# A minibinder at the surface of N-(5'-phosphoribosyl)anthranilate isomerase

The starting design was a helical minibinder of 70 residues that laid its third helix across loops and strands of its target, an N-(5'-phosphoribosyl)anthranilate isomerase from Bacillota.

Target sequence: MSEDYQVKVKICGITGVDMALAAVEAGADALGFVFAPSRRRVQPETARAIIAQLPPFVARVGVFVNSPPGEIEQIARHCGLTAVQLSGDEPPGYALDLALPIIRSLRVGNGKPVPDLNGFKDDAFLFDTYCDKSYGGTGKTFDWSLLENIACPKPVILAGGLNPFNVREAVRTVRPYAVDVSGGVETNGQKDAQKIKEFITLAKGV

Starting binder sequence: SGYTIAEVLDEMDDDVRPALEPVLASFRASGASRPEELDAEDRRQIYVWVNFLYEDFGMTDAEATALLLS

In silico complex, binder last:
Amino acid sequence: MSEDYQVKVKICGITGVDMALAAVEAGADALGFVFAPSRRRVQPETARAIIAQLPPFVARVGVFVNSPPGEIEQIARHCGLTAVQLSGDEPPGYALDLALPIIRSLRVGNGKPVPDLNGFKDDAFLFDTYCDKSYGGTGKTFDWSLLENIACPKPVILAGGLNPFNVREAVRTVRPYAVDVSGGVETNGQKDAQKIKEFITLAKGV
Amino acid sequence: SGYTIAEVLDEMDDDVRPALEPVLASFRASGASRPEELDAEDRRQIYVWVNFLYEDFGMTDAEATALLLS
């Protein structure tokens, strides 16, 4: 255990103020707002209203999938985002003119090596571990050791299939800068305050 | 996954389905069987909906791509 290591936690898919504030109270470091097609999509006006109620040290991360750069900038400025997450197949250098930190989401696992990061100048990398989404269907678990020794010069955010039951092992193995969760803290498709609290407690208790 | 495109459309929210239907029509009109054959706007769109199917339906990128171009 590092003497000063404590993982950061991002709760993604926030669509309402009550759950946003519950996540912050539970210790979330970042909230994610999805502006792409998704059951978790939020309108910019709604995200702006939620963001206006957040304390200043909680990151406000906008999630986009292949949105034009001008649209990303307009939404980021309008809502008061503090970071942008690119979750599409945007090429290296996409939206480099933004004044905000850029998080690049990359899908990993299922026998594929970690993608070549050469040429990406993003500020952090989110590794979405695809194999975790099949955890109930195949009987296989994601081998987090594939991420343990990544030579990544930027902060690593671990995502994909995380939940209160697996986050402790994931953090212990990968020791990422942060973990990201969406569906793993939901009940019937809605954010569940108790699961959020359990997830954050277990992640940060490593 | 096992979903057909009709089943996906049937399970989508009413306010999301209209956004996908014209994209599917454009993909069919293109005759493409792989994303590399799509024009620039369709290439931009296909990953938007690949991501949607990944997140909401649990499909791999390969499964979602094959479905969207079927």

All structures were computed, and every effect on binding came from a prediction model's assessment of the interface, not from measurement.

Along the third helix, binder Val48, Trp49 and Phe52 gathered around target Pro37, while binder Asn51 and Tyr54 reached target Arg107 and Asp128, respectively. On either side, binder Arg44 and Asp56 hydrogen-bonded to the target backbone. From the fourth helix, binder Asp61 formed a salt bridge with target Arg107. Each variant was made by mutating the best binder so far, called the reference, and was compared with it.

## The centre of the third helix

The first mutation, p.Phe52Ser, replaced a ring that rested against target Pro37 and Ser38. Relative to the reference, it greatly weakened the predicted association. The variant could not be placed reliably on the target. Aromatic rings stack well against proline, and a small polar serine probably left that surface uncovered.

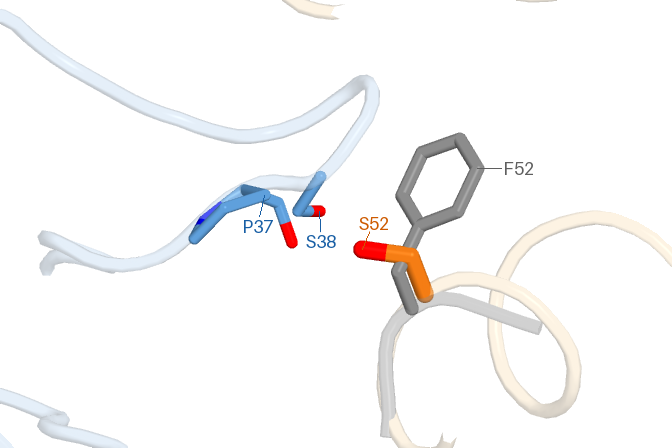
The p.Phe52Ser variant laid onto the reference pose, with the old side chain gray, the new one orange, and target Pro37 and Ser38 blue. Each close-up shows one of several predicted models, with close polar atoms joined by dashes; the text follows the consensus of the predictions, so the two can differ.

The next variant combined p.Arg43Lys, at a position without steady target contact, with p.Phe52His at the same ring. As for this pair, the binder ended up binding far worse in the model, and its placement was uncertain. The smaller, more polar histidine may have been a poor partner for target Pro37, although its effect was not separated from that of the lysine.

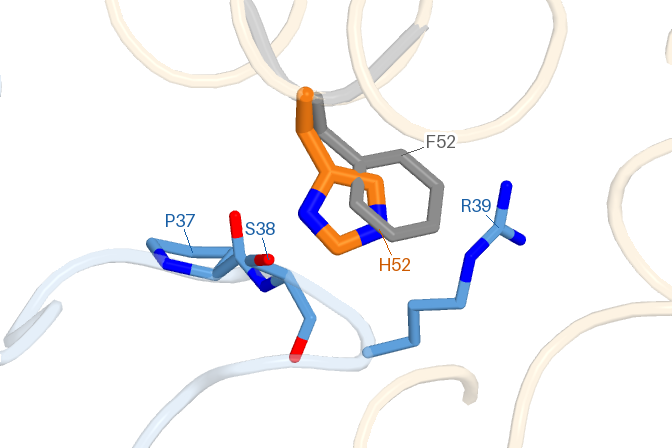
The p.Phe52His mutation laid onto the reference pose beside target Pro37, Ser38 and Arg39.

Mutations p.Tyr54Glu and p.Asp56Trp came together. The tyrosine had lain against target Arg107, Asp128 and Tyr130, hydrogen-bonding to Asp128; the binder's aspartate had touched target Ser38 and Arg39, bonding to the latter's backbone. Applied to this binder, the pair was predicted to be highly detrimental. No dependable arrangement emerged. Glutamate may have been repelled by target Asp128, and tryptophan could not accept a hydrogen bond as aspartate does.

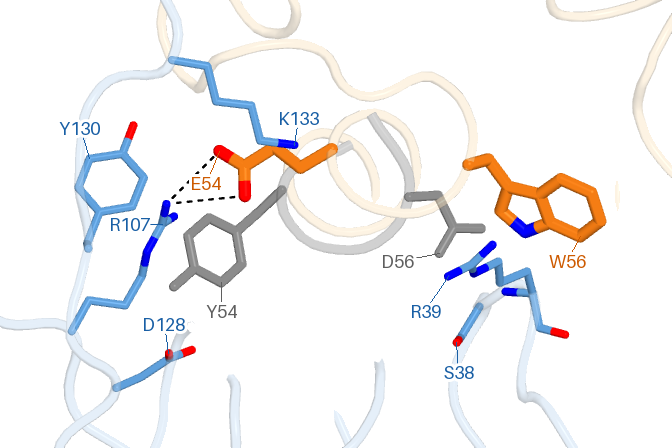
Mutations p.Tyr54Glu and p.Asp56Trp with target Ser38, Arg39, Arg107, Asp128 and Tyr130.

Another variant joined p.Asn51Phe to p.Phe52Gln. Besides removing the ring next to target Pro37, it replaced an asparagine that touched target Val65 and hydrogen-bonded to target Arg107. Were the binder to take on both, the expected result would be a loss of binding. The pose was again unresolved. The penalty was milder than in the other variants at binder position 52, but neither mutation could be singled out as the reason.

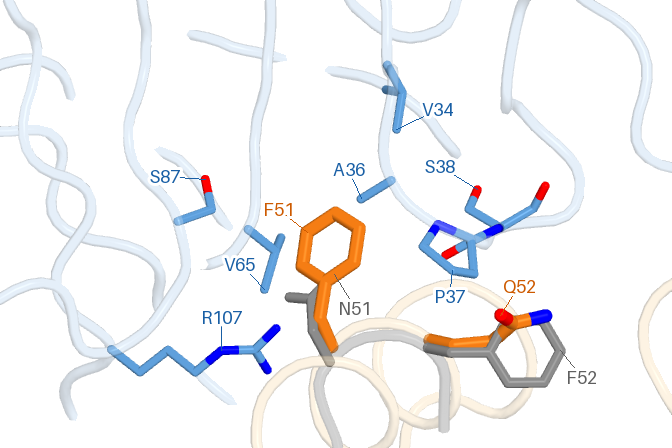
Mutations p.Asn51Phe and p.Phe52Gln near target Pro37, Ser38, Val65 and Arg107.

## The edge facing target Arg41

In the second helix, p.Ala19Glu changed a residue with no lasting target contact. All told, this variant was predicted to bind far more strongly, and it became the reference. The glutamate formed a salt bridge with target Arg41. Its length and negative charge apparently suited the target's run of Arg39, Arg40 and Arg41.

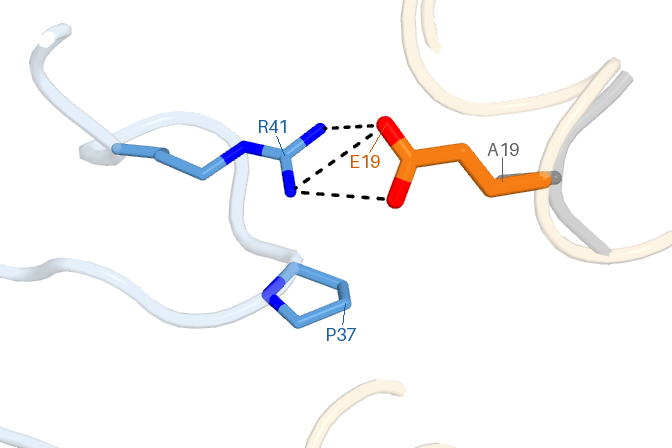
The p.Ala19Glu mutation with target Pro37 and Arg41.

In the preceding loop, p.Asp15Tyr replaced an aspartate that only grazed target Arg41. Relative to the reference, it did not appreciably alter the computed association and was not kept. The tyrosine brushed target Ser38 and Arg39, seemingly trading one marginal contact for another.

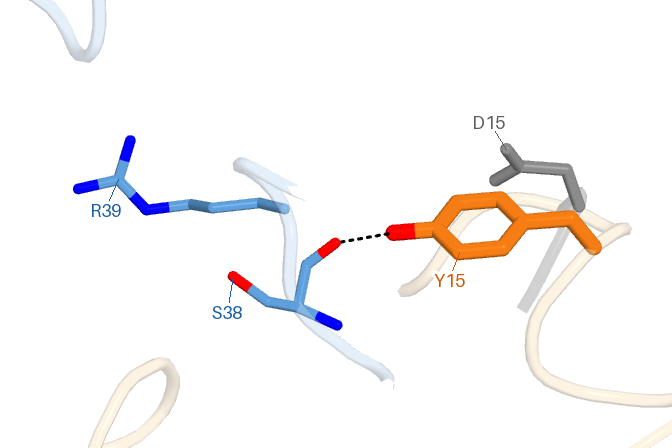
The p.Asp15Tyr mutation beside target Ser38 and Arg39.

## Along the face of the third helix

The mutation p.Tyr47Gly removed a side chain that lay against target Asp89. With this change, the binder ended up with far better predicted binding, and the variant became the reference. Glycine scarcely reached target Val65, Asn66 and Asp89, but binder Thr60 now settled against target Asn110 and Tyr130. Removing the bulky ring may have let the whole binder seat better, despite glycine's usual cost in a helix.

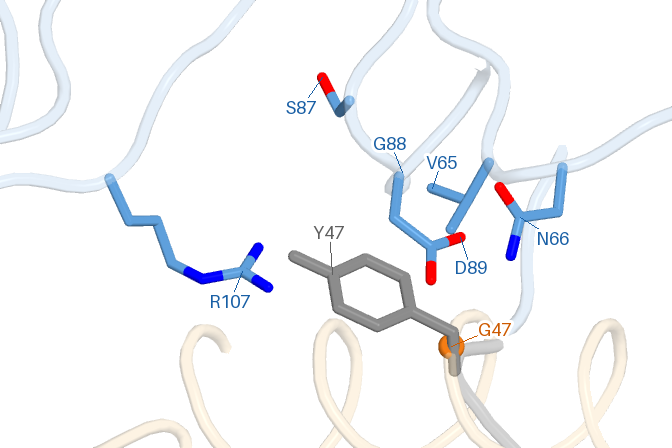
The p.Tyr47Gly mutation near target Val65, Asn66, Gly88 and Asp89.

Next, p.Glu19Trp was paired with p.Glu55Tyr. The first glutamate made the salt bridge to target Arg41; the second sat near the like charge of target Asp128 and hydrogen-bonded through its backbone to target Lys133. Applied together, the mutations were predicted to be detrimental. Tryptophan lay against target Pro37 and Arg41, and binder Asp15 took over the salt bridge. The new tyrosine bonded to target Asp128, but binder Tyr54 lost its hold on that residue, suggesting that new contacts came at the expense of established ones.

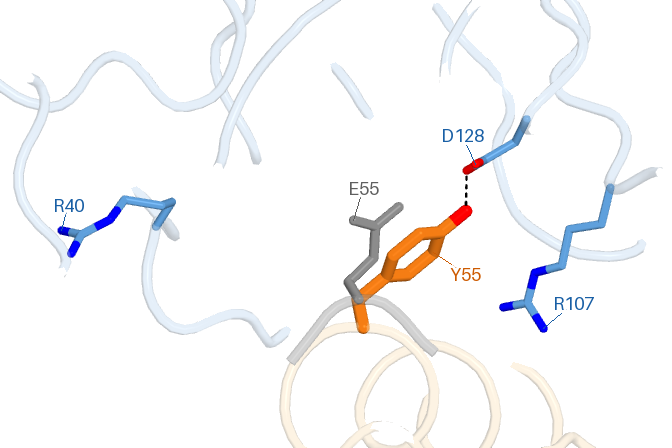
The p.Glu55Tyr mutation with target Arg40, Arg107 and Asp128.

The mutation p.Trp49Ile replaced the indole resting on target Pro37. Were the binder to adopt it, the result would be a large loss of predicted binding. Isoleucine made no steady target contact, and binder Val48 left target Val65. Binder Asp13 and Asp15 replaced Glu19 as partners of target Arg41, which suggested that the binder had shifted without its broad ring.

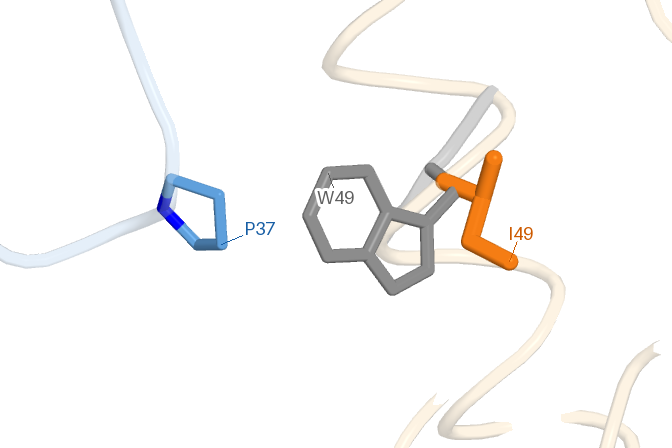
The p.Trp49Ile mutation beside target Pro37.

## The binder's loops

Mutations p.Met12Ala and p.Asp13Pro changed a methionine without steady target contact and an aspartate that skimmed target Arg39. All told, the variant bound more strongly in the model and became the reference. Proline nestled against target Arg39, binder Val16 met target Pro37, and binder Asp15 gained a salt bridge and a backbone hydrogen bond to target Arg41. Proline restricts the backbone and may have shaped the loop favorably, though the alanine could also have contributed.

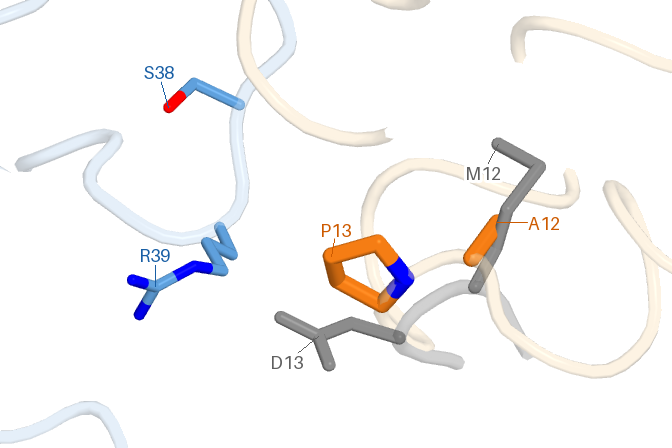
Mutations p.Met12Ala and p.Asp13Pro near target Ser38 and Arg39.

After the third helix, p.Gly58Leu altered a glycine whose backbone hydrogen-bonded to target Tyr130. Relative to the reference, it sharply weakened the modelled association. No trustworthy pose remained. The turn probably needed either the backbone angles that glycine allows or the room left by its lack of a side chain.

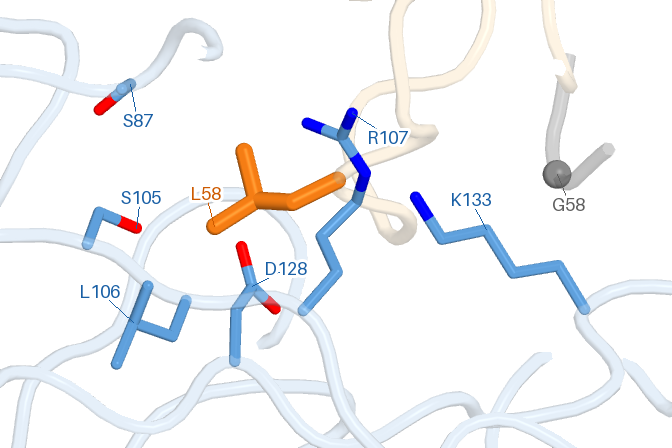
The p.Gly58Leu variant laid onto the reference pose, with target Arg107, Asp128 and Lys133 among the residues drawn.

The pair p.Glu55Ala and p.Met59Val replaced the glutamate near target Asp128 and a methionine lightly touching target Tyr130. As for these mutations, the binder was expected to bind about as well as before, and neither was kept. Alanine had no steady contact, and valine stayed at the fringe of target Tyr130. Any relief of charge repulsion may have been offset by the lost bond to target Lys133.

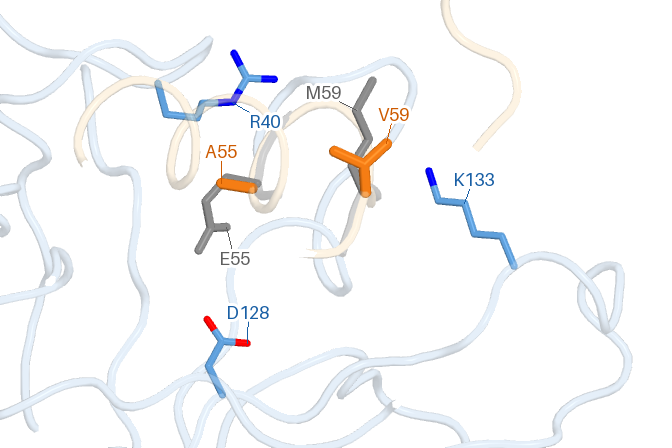
Mutations p.Glu55Ala and p.Met59Val with target Arg40, Asp128 and Lys133.

## Between target Pro37, Val65 and Arg107

The mutation p.Asn51His changed the amide that touched target Val65 and bonded to target Arg107. Applied to this binder, it was predicted to be neutral, and the reference stood. Histidine lay against target Val65 and Ser87 without that hydrogen bond, and binder Asp15 lost its backbone bond to target Arg41. Added packing plausibly balanced the polar losses.

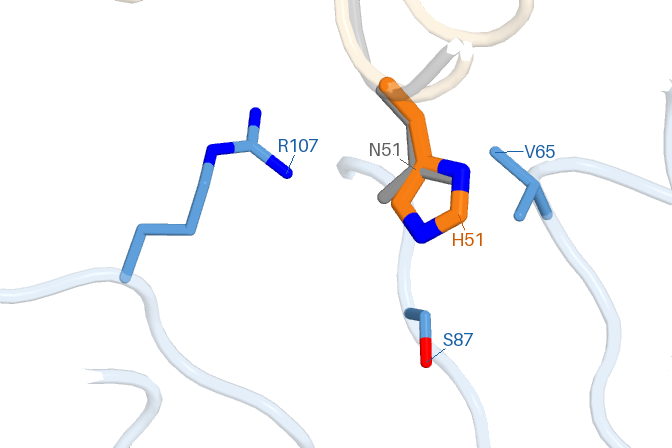
The p.Asn51His mutation among target Val65, Ser87 and Arg107.

One position earlier, p.Val50Trp enlarged a residue that only just reached target Arg107. Were the binder to carry it, the computed result would be a severe loss of binding. Tryptophan found no steady target partner, binder Asp15 parted from target Arg41, and binder Val48 from target Val65. Its bulk may have disturbed the binder's own packing and thereby the interface.

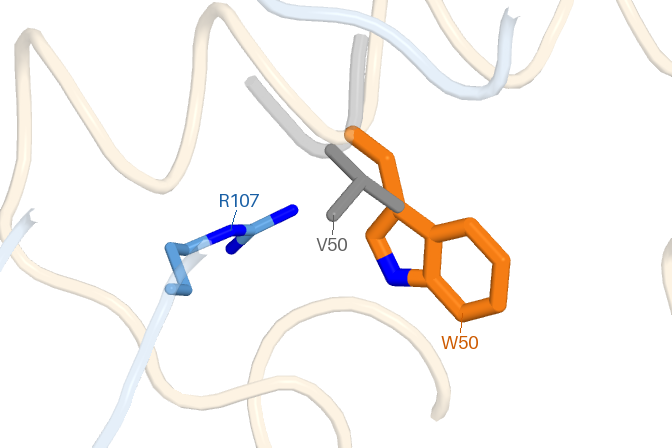
The p.Val50Trp mutation near target Arg107.

With p.Trp49Phe, a smaller aromatic ring replaced the indole on target Pro37. All told, this variant was predicted to bind far more weakly. Phenylalanine held no steady contact. Although binder Asp56 gained a hydrogen bond to target Ser38, binder Phe52 left target Pro37, and binder Asn51 and Tyr54 lost their bonds to target Arg107 and Asp128. Taken with the isoleucine variant, this suggested that neither hydrophobicity nor aromaticity sufficed without tryptophan's reach.

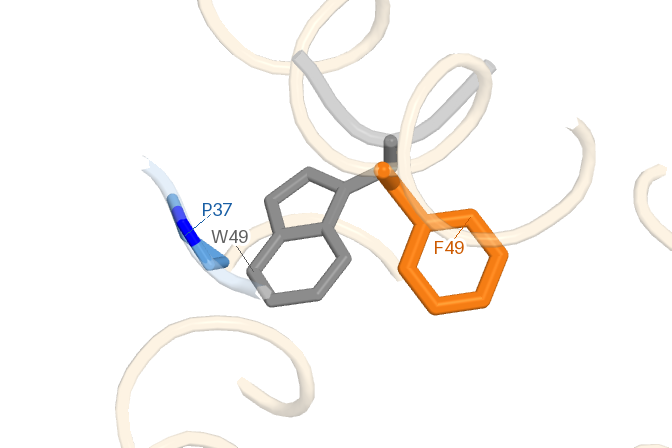
The p.Trp49Phe mutation beside target Pro37.

Mutations p.Val50Met and p.Asp56Trp replaced the valine at the margin of target Arg107 and the aspartate bonded to the backbone of target Arg39. Relative to the reference, they greatly weakened the predicted association. Methionine remained marginal, and tryptophan covered target Ser38 and Arg39 without the hydrogen bond. Binder Pro13, Asp15 and Thr60 also lost contacts. Both variants carrying this tryptophan fared badly, hinting that the aspartate mattered, but it was never changed alone.

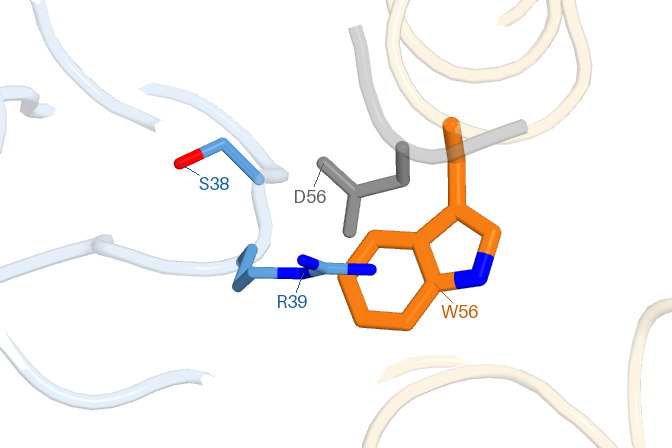
The p.Asp56Trp mutation with target Ser38 and Arg39.

The pair p.Asn51Trp and p.Glu55Met replaced the asparagine touching target Val65 and Arg107 and the glutamate near target Asp128 and Lys133. Here the modelled binder ended up binding about as well as before, and the pair was not retained. Tryptophan spread over target Val34, Ala36, Ser38, Val65 and Ser87, while methionine grazed target Arg40 and Asp128. The broader packing may merely have repaid the lost hydrogen bonds.

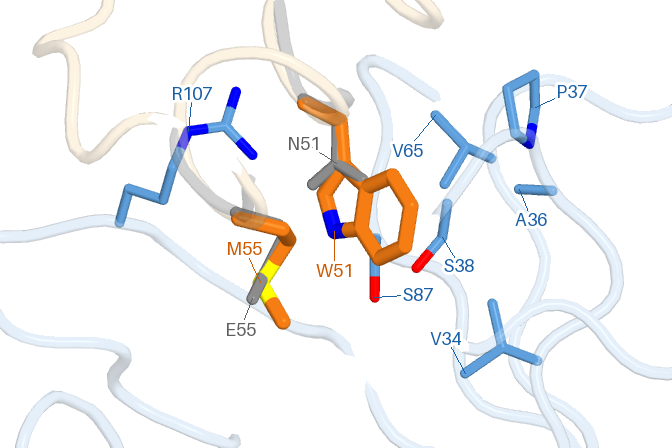
Mutations p.Asn51Trp and p.Glu55Met with target Val34, Ala36, Ser38, Val65 and Ser87.

The mutation p.Val48Ile lengthened a side chain lying against target Pro37 and Val65. Applied to this binder, it was predicted to be neutral and was not carried forward. Isoleucine kept those contacts and added target Asn66, so the site apparently had room for the extra carbon without rewarding it.

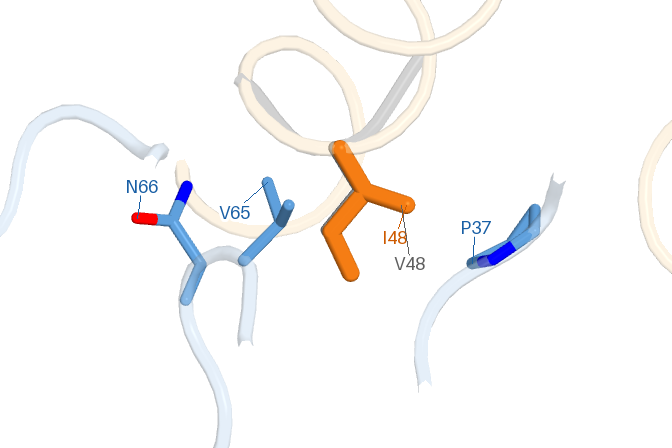
The p.Val48Ile mutation among target Pro37, Val65 and Asn66.

## The interface as a whole

The best design carried p.Met12Ala, p.Asp13Pro, p.Ala19Glu and p.Tyr47Gly. It was predicted to bind far better than the starting design, with a confidently modelled interface.

Final binder sequence: SGYTIAEVLDEAPDDVRPELEPVLASFRASGASRPEELDAEDRRQIGVWVNFLYEDFGMTDAEATALLLS

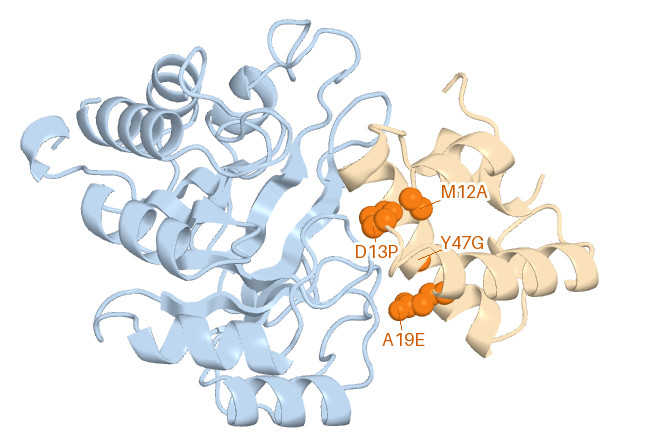
The final complex, with the target pale blue, the binder pale orange, and side chains that differ from the start as orange spheres.

The predictions favored a nonpolar cluster around target Pro37: tryptophan at binder position 49, phenylalanine at 52, and valine or isoleucine at 48. Around it, the preferred design kept polar anchors, with binder Tyr54 bonded to target Asp128, binder Asp56 to the backbone of target Arg39, and binder Asp61 paired with target Arg107 and Lys112. Facing the target's arginine-rich loop, the predictions favored glutamate at binder position 19, supported by Asp15 in a loop carrying Ala12 and Pro13. They also preferred glycine to the larger residues tried at binder positions 47 and 58.

Binder positions 51 and 55 accepted several side chains without predicted gain. The changes to avoid, by these predictions, were smaller or more polar replacements for the rings at binder positions 49 and 52, bulk at 50 or 58, and probably an acid at 54 or tryptophan at 56.